Mutational analysis of a minibinder against a ChsH2 OB-fold domain protein

The target was a ChsH2 C-terminal OB-fold domain-containing protein from Alphaproteobacteria: MHPEQDYLAFLTEGRFMLQRAQGSGTYVFHPRVAAPGTGESDLEWVEASGDGVVYSTTVVRNKPPAEDYNVALIDLAEGVRMMGRVVGMDPAAVAIGMKVKAQVGEIDGKPAVLFTRVGA

The starting design was a 67-residue minibinder: GEEEDEEDMSDEEIREAIKNLEKILQFLQEVLKDVANEKDGPEIYRYYLKEFKKALAEYKKLRRRLN

The predicted pose of the binder on its target:
Amino acid sequence: MHPEQDYLAFLTEGRFMLQRAQGSGTYVFHPRVAAPGTGESDLEWVEASGDGVVYSTTVVRNKPPAEDYNVALIDLAEGVRMMGRVVGMDPAAVAIGMKVKAQVGEIDGKPAVLFTRVGA
Amino acid sequence: GEEEDEEDMSDEEIREAIKNLEKILQFLQEVLKDVANEKDGPEIYRYYLKEFKKALAEYKKLRRRLN
């Protein structure tokens, strides 16, 4: 089995999935064959809640015609941190502590997890 | 020659951006170390290395503006 390929296949289906160690109940991100630290290999795919909070944020500035975009670290409700892009708002207005919700979209024509501000 | 679009940052805004970039760089360093041992994830490593280089370049640019 190839965890990276499985994750991307889920995204192509519109599903945001996380791995979870069955023994400890600890969630894991990025896709892998065994949990870091414990070495648990009994990982299962679980649908993510999509709930997160912005931990850190920056703007990637581009020369026109490329547009600026946001890059953030997101603390997911499941207890893992991932890099994500907050969309649907001014990239410079994204703030630490902001509540966000995941959705599956595309970056450069490839499926990706994107985040939007809750209440927007 | 392209136009620069970061000219309006105050020193306080630059310091905040640096703190955020430091968090992002620390995260990427840890992920790169972790992913380097994954034989089935070379695209993941390449992706995070690219993001690390981008973040490092922005960090260095902002540090120069502060000094």

Binder helix 2 lay across the target strands bearing Tyr55 to Thr58, Leu73 and Arg81 to Met83, and reached a loop bearing His30 and Arg32. Helix 3 met the target's Glu4, Pro31, Tyr69 and Met83. All structures and effects on binding described here were computed, not measured in a laboratory. Each mutant was built on and compared with the current lead, initially the starting design.

Mutant 1. The Lys23→Val and Lys54→Tyr changes were predicted to be neutral for binding, and were not kept. Valine rested against target Tyr55 and Ser56 as lysine had, while Tyr54 traded a hydrogen bond to target Tyr69 for a glancing contact. Neither lysine seemed essential.

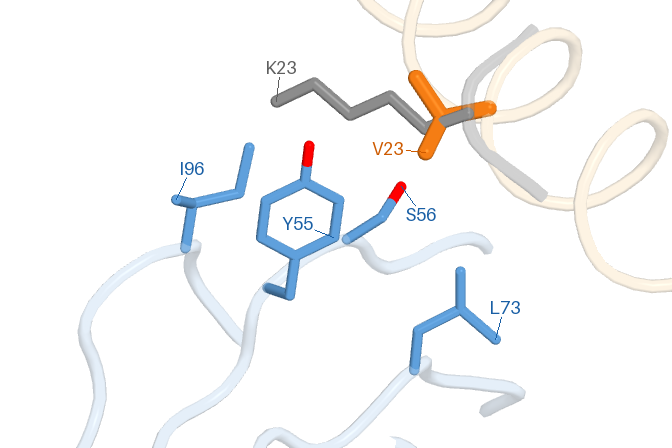
Lys23→Val beside target Tyr55 and Ser56, with the old side chain gray, the new one orange and target residues blue. Only one of the repeated predictions is pictured each time, with dashes for its possible hydrogen bonds; some don't hold up in repeat predictions, and the text doesn't count them.

Mutant 2. The computed verdict on Asn20→Gln, Glu43→Tyr and Lys50→Arg was improved binding, making this the current lead. Gln20 preserved hydrogen bonding to target Ser56, though not to the Thr57 backbone. Tyr43 removed a negative charge beside target Glu4, made a backbone hydrogen bond to it and reached Leu8. Arg50, like the lysine, found no lasting partner in this model. Relief of charge repulsion may have helped, but no mutation was tested alone.

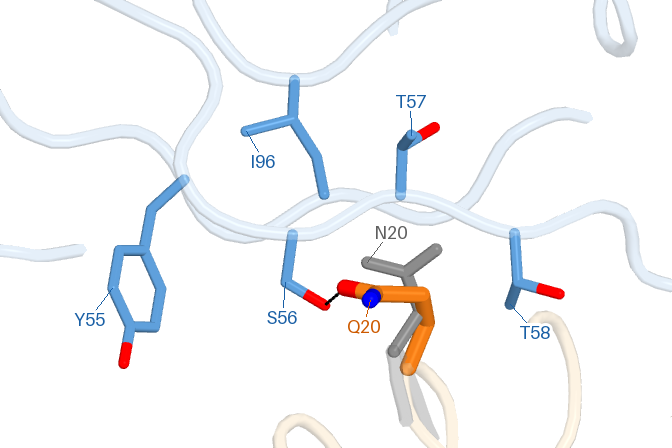
Asn20→Gln beside target Ser56, Thr57 and Ile96.

Mutant 3. For Gln20→Thr, the binding outlook was likely negative, and glutamine stayed. Threonine kept the backbone hydrogen bond to target Ser56 and gained one to the Thr57 backbone, but lost the side-chain bond to Ser56 and the packing against Thr57. A short, branched residue probably reached this strand less well than an amide.

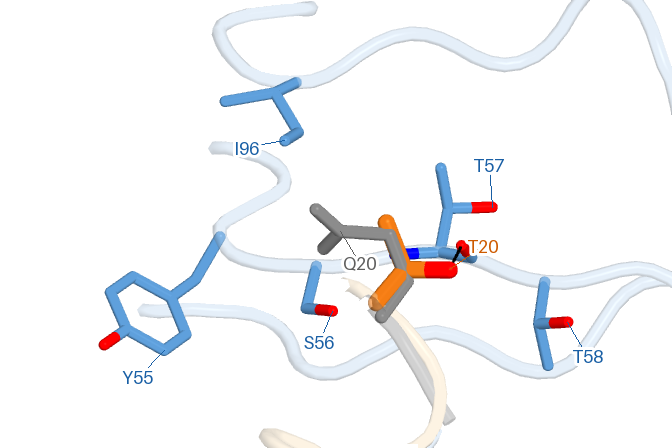
Gln20→Thr beside target Ser56 and Thr57.

Mutant 4. Val35→Leu appeared in the model to enhance binding greatly, and gave the next lead. Valine had leaned on target His30, yet leucine only grazed it, so the local contact did not explain the gain. Elsewhere, binder Gln20 shifted from target Thr57 to Ile96, and binder Ile24 exchanged target Val71 for Ser56 and Thr57. Helix 2 may have seated better as a whole.

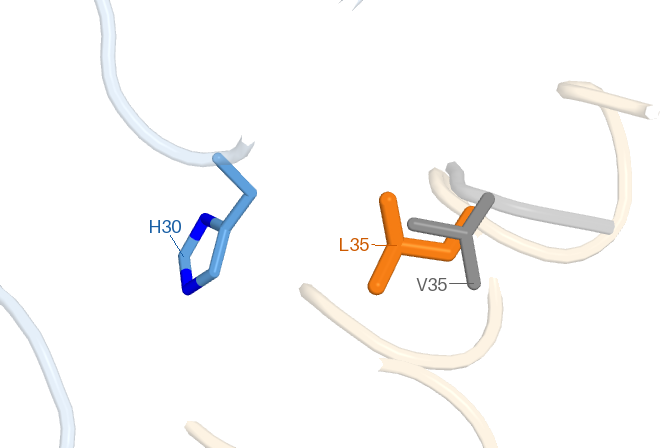
Val35→Leu beside target His30.

Mutant 5. The Phe27→Gly change was predicted to hurt binding and was discarded. The ring had covered target Leu73, Arg81 and Met82, whereas glycine scarcely met Leu73. Binder Gln20 also lost its hydrogen bonds to target Ser56. Removing the ring presumably left a largely nonpolar patch uncovered, and glycine may also have loosened the helix.

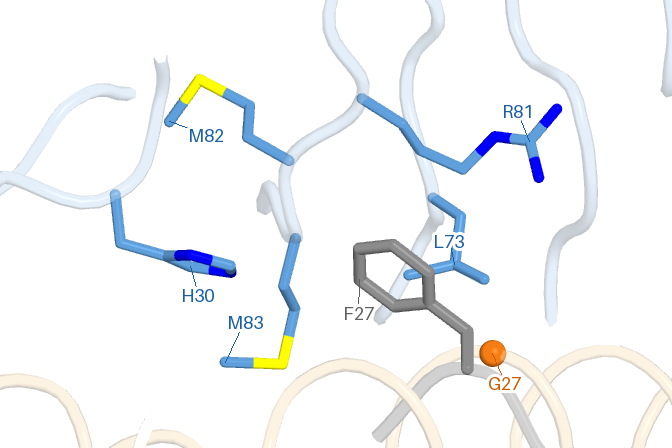
Phe27→Gly beside target Leu73, Arg81 and Met82.

Mutant 6. The modeled verdict on Lys23→Met was essentially unchanged binding, so lysine remained. Methionine lay against the same target residues, Tyr55 and Ser56. As with valine, this suggested that the contact depended on the carbon portion of the side chain more than on charge.

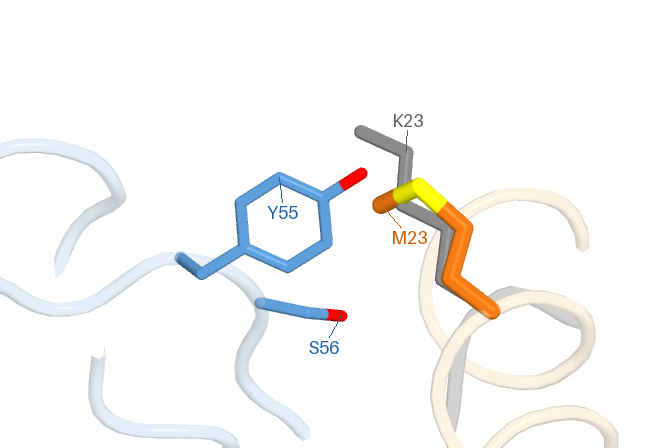
Lys23→Met beside target Tyr55 and Ser56.

Mutant 7. Phe27→Tyr with Pro42→Tyr had a likely neutral binding outlook, and the lead stood. Tyr27 covered target Leu73, Arg81 and Met82 as before and added a hydrogen bond to the Arg81 backbone. Position 42 only brushed target Glu4 with either residue. The patch under position 27 apparently accepted either aromatic ring.

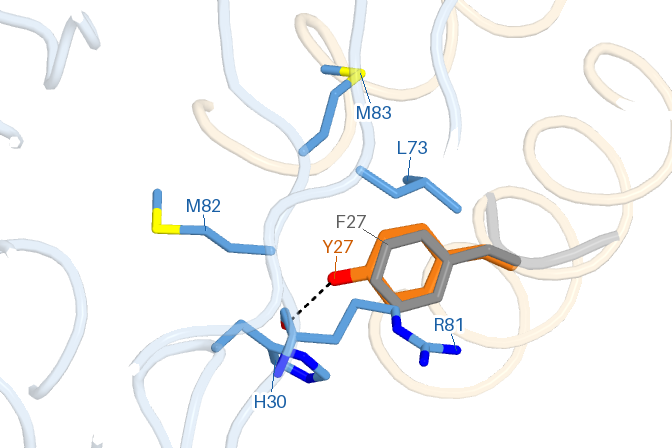
Phe27→Tyr beside target Leu73, Arg81 and Met82.

Mutant 8. Tyr43→Thr was modeled as leaving binding about the same, and was not adopted. Threonine retained the backbone hydrogen bond to target Glu4 and the contact with Leu8. It lost the contact tyrosine now made with target Lys110, but added a side-chain hydrogen bond to Glu4, which may have compensated.

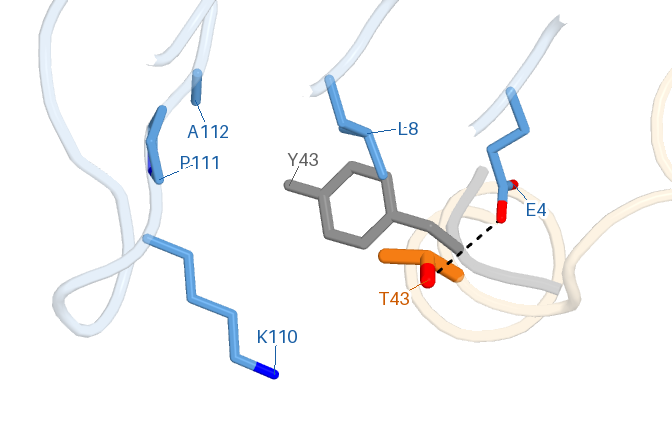
Tyr43→Thr beside target Glu4, Leu8 and Lys110.

Mutant 9. Together, Gln20→Glu, Tyr43→Leu and Ile44→Leu were expected to hurt binding, and the lead was retained. Glu20 still bonded to target Ser56 but moved from Ile96 to Thr57. Both leucines kept backbone bonds to target Glu4, but Leu43 lost target Leu8 and Lys110, and Leu44 lost Tyr7. Poorer coverage of the target's N-terminal helix was a plausible cause, although the mutations could not be separated.

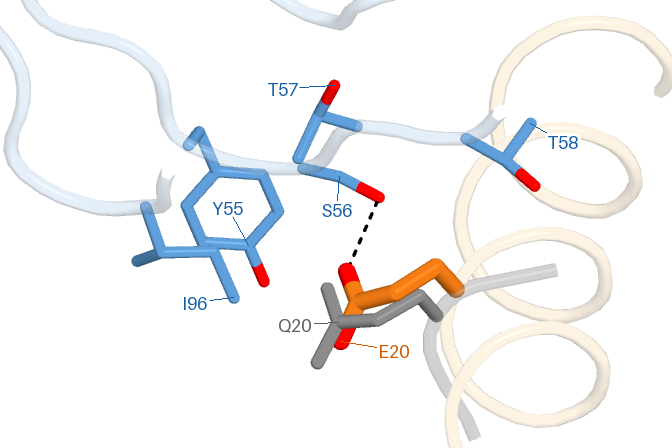
Gln20→Glu beside target Ser56, Thr57 and Ile96.

Mutant 10. The computed verdict on Lys23→Phe and Glu38→Leu was little change in binding, and neither was kept. Phe23 touched target Tyr55 but no longer Ser56. Leu38 lay along target Arg32 as glutamate had, suggesting that a negative charge was dispensable there.

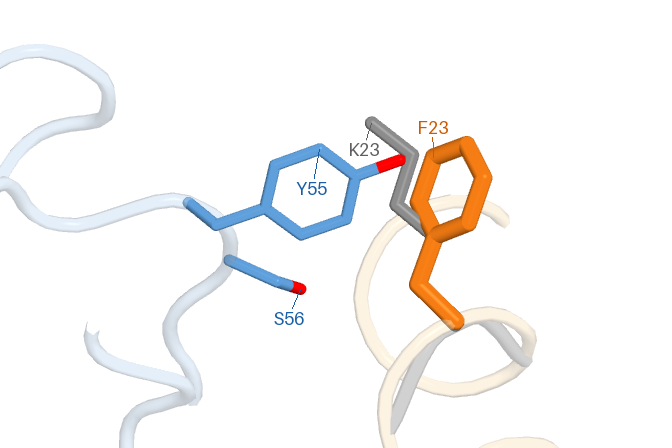
Lys23→Phe beside target Tyr55 and Ser56.

Mutant 11. The predicted binding outlook for Leu28→Lys was strongly negative, and it was rejected. Leucine had nestled against target Met83. The mutant could not be placed reliably on the target, so its contacts were unknown. The likely problem was the cost of burying a charge against a hydrophobic surface.

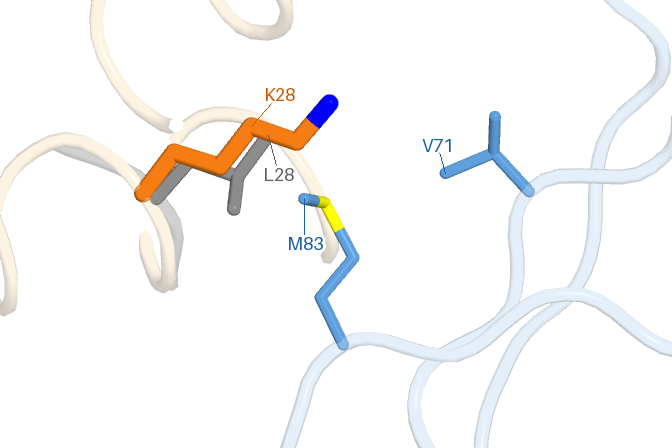
Leu28→Lys with target Val71 and Met83.

Mutant 12. Tyr43→Gln with Ile44→Gly appeared in the model to impair binding severely, and was set aside. Gln43 lost its backbone bond to target Glu4 and its contacts with Leu8 and Lys110. Gly44 kept a backbone bond to Glu4 but had no side chain to meet target Tyr7 and Pro31. Since position 43 had tolerated threonine, the missing isoleucine was the stronger suspect, though not a proven one.

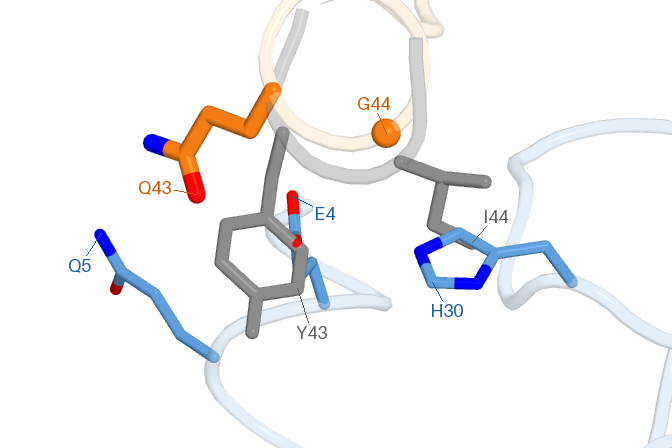
Tyr43→Gln and Ile44→Gly near target Glu4, Gln5 and His30, with the old binder laid onto the new pose.

Mutant 13. The Ile24→Val and Tyr48→Arg changes were predicted to hurt binding badly and were dropped. Ile24 had spanned target Ser56, Thr57, Thr58 and Leu73, whereas the shorter valine met only Val71. Arg48 kept a hydrogen bond to target His30 but lost tyrosine's packing against His30 and Met83 and its bond to the Met83 backbone. Either reduced packing or a new charge near nonpolar surface could have been responsible.

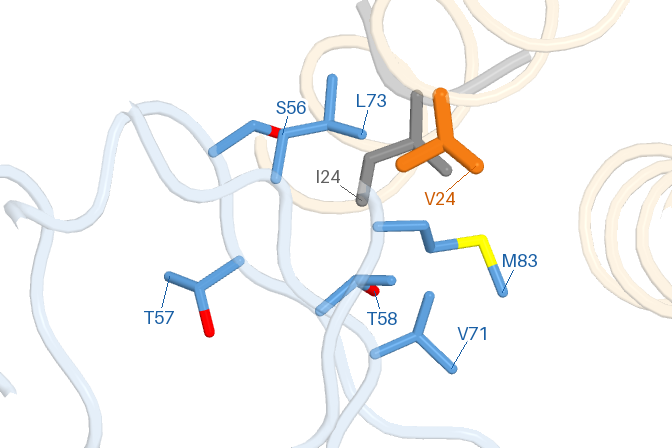
Ile24→Val beside target Ser56, Thr57, Thr58, Val71 and Leu73.

Mutant 14. The modeled verdict on Glu38→Asp and Asp40→His was much the same binding, leaving the lead in place. The shorter Asp38 hardly reached target Arg32, and binder loop residue 40 switched from target His2 to Val33. These peripheral contacts seemed to matter little.

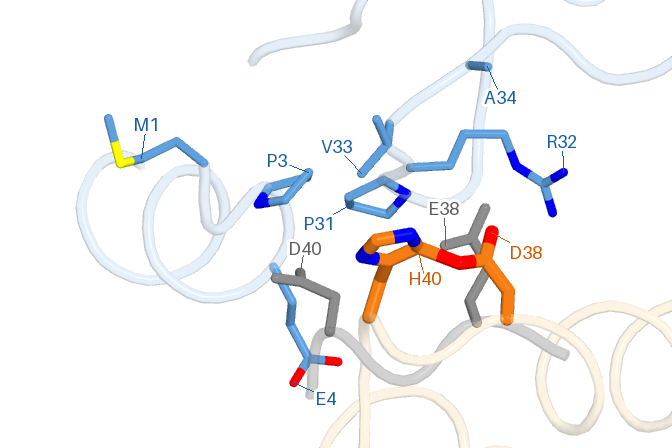
Asp40→His and Glu38→Asp near target Glu4, Arg32 and Val33.

Mutant 15. Tyr48→Ser with Arg50→Tyr had a likely neutral binding outlook and was not carried forward. Ser48 gave up target His30 and only skimmed Met83. In the current lead, Arg50 formed a salt bridge with target Asp108 but also lay near the like-charged Arg85; Tyr50 lost both interactions and just brushed Tyr69. Binder Ile44 gained contact with target His30, perhaps offsetting some loss. Neither the ring at 48 nor the salt bridge seemed indispensable.

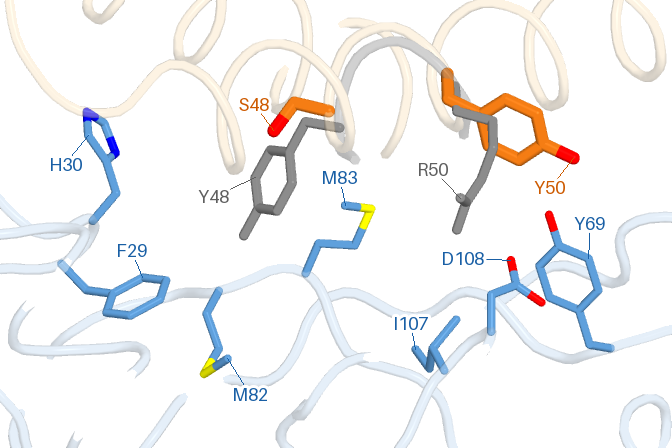
Tyr48→Ser and Arg50→Tyr near target His30, Tyr69, Met83 and Asp108.

Mutant 16. Phe27→Gln with Asp34→Leu was modeled as sharply impairing binding, and was discarded. Gln27 still touched target Leu73 but not Arg81 or Met82, and Leu34 forfeited the salt bridge to target Arg32. The result fitted a preference for a ring at 27, although the lost charge pair may have shared the blame.

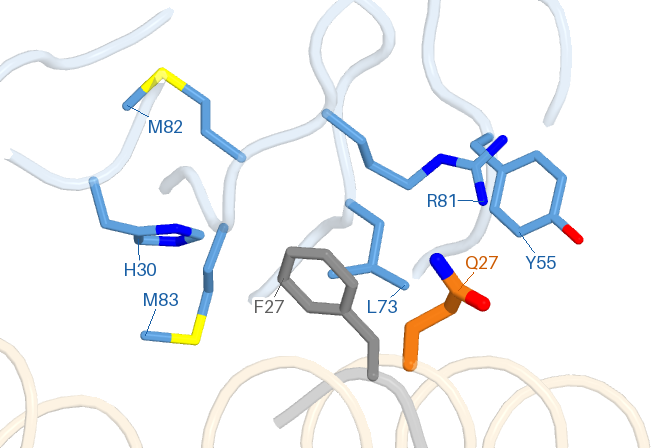
Phe27→Gln beside target Leu73, Arg81 and Met82.

Mutant 17. The Arg50→Glu change was predicted to hurt binding severely, so arginine stayed. Glutamate lost the salt bridge to target Asp108 and made no persistent contact of its own. Because tyrosine had been tolerated here alongside Ser48, repulsion from Asp108 was a likelier explanation than loss of the bridge alone.

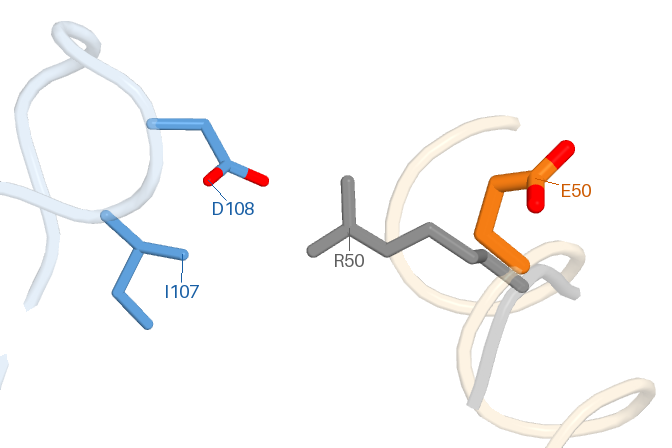
Arg50→Glu near target Ile107 and Asp108.

Mutant 18. The computed verdict on Val31→Glu and Leu62→Tyr was improved binding, and this became the current lead. Glu31 replaced a nonpolar contact with target His30 by a hydrogen bond, for which a carboxylate and an imidazole are well suited. Tyr62 grazed target Arg61, where leucine had made no regular contact. Binder Leu35 closed onto target His30 as binder Tyr48 left it, and binder Glu58 bonded to the target Arg61 backbone. The gain could not be assigned to either mutation alone.

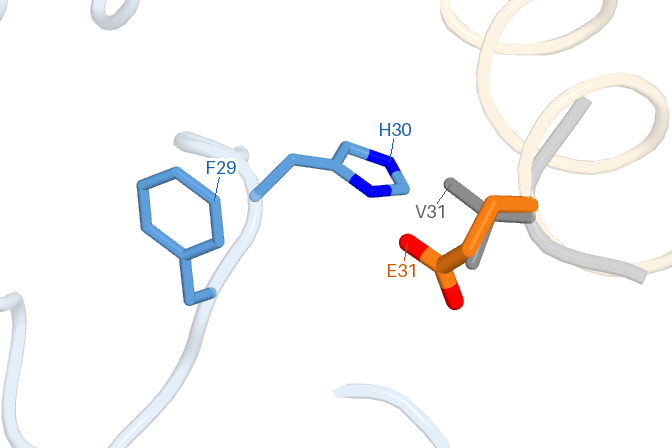
Val31→Glu beside target Phe29 and His30.

Mutant 19. For Ile44→Phe, the binding outlook was likely neutral, and isoleucine was retained. The ring preserved contacts with target Glu4, Tyr7, His30 and Pro31 and added Phe29, while binder Tyr48 lost its hydrogen bond to the target Met83 backbone. The site apparently had room for more bulk without rewarding it.

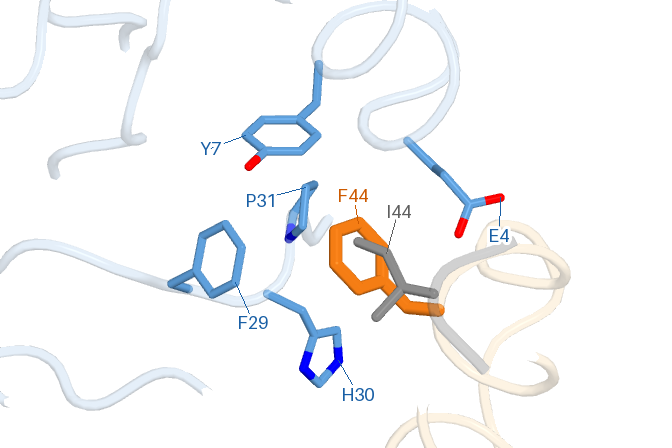
Ile44→Phe beside target Glu4, Tyr7, Phe29, His30 and Pro31.

The best design overall was mutant 18: GEEEDEEDMSDEEIREAIKQLEKILQFLQEELKDLANEKDGPYIYRYYLREFKKALAEYKKYRRRLN

It carried Asn20→Gln, Val31→Glu, Val35→Leu, Glu43→Tyr, Lys50→Arg and Leu62→Tyr. It was predicted to bind far better than the starting design, and its interface was modeled with confidence.

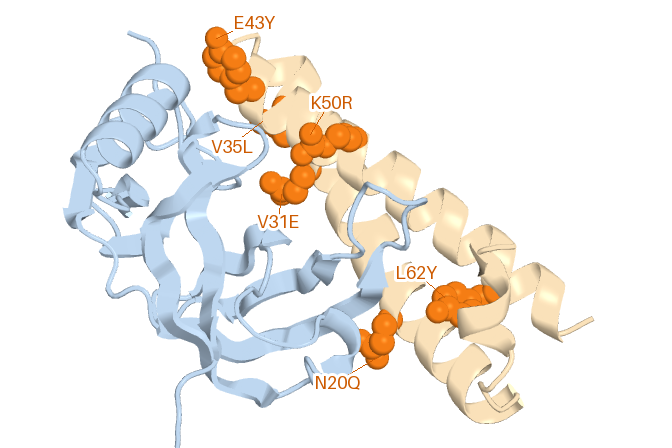
The final complex, with the target pale blue, the binder pale orange and side chains differing from the start as orange spheres.

The predictions favored a hydrophobic core on binder helix 2: an aromatic ring at 27 over target Leu73, Arg81 and Met82, leucine at 28 against Met83, and probably isoleucine at 24 across Ser56 to Thr58. Leucine at 35, near target His30, gave the largest modeled gain, perhaps indirectly. On helix 3, isoleucine or phenylalanine at 44 suited target Tyr7 and Pro31, and tyrosine or threonine at 43 suited Glu4 and Leu8.

Around this core, the favored design placed Gln20 by target Ser56, Glu31 by His30, Asp34 by Arg32 and Arg50 by Asp108, while binder positions 23, 38, 40 and 42 tolerated the substitutions tried. The predictions argued most clearly against lysine at 28, glutamate at 50, glycine at 27 and threonine at 20. Less certainly, because they came in combinations, they also disfavored glutamine at 27, smaller side chains at 24 and 44, and arginine at 48.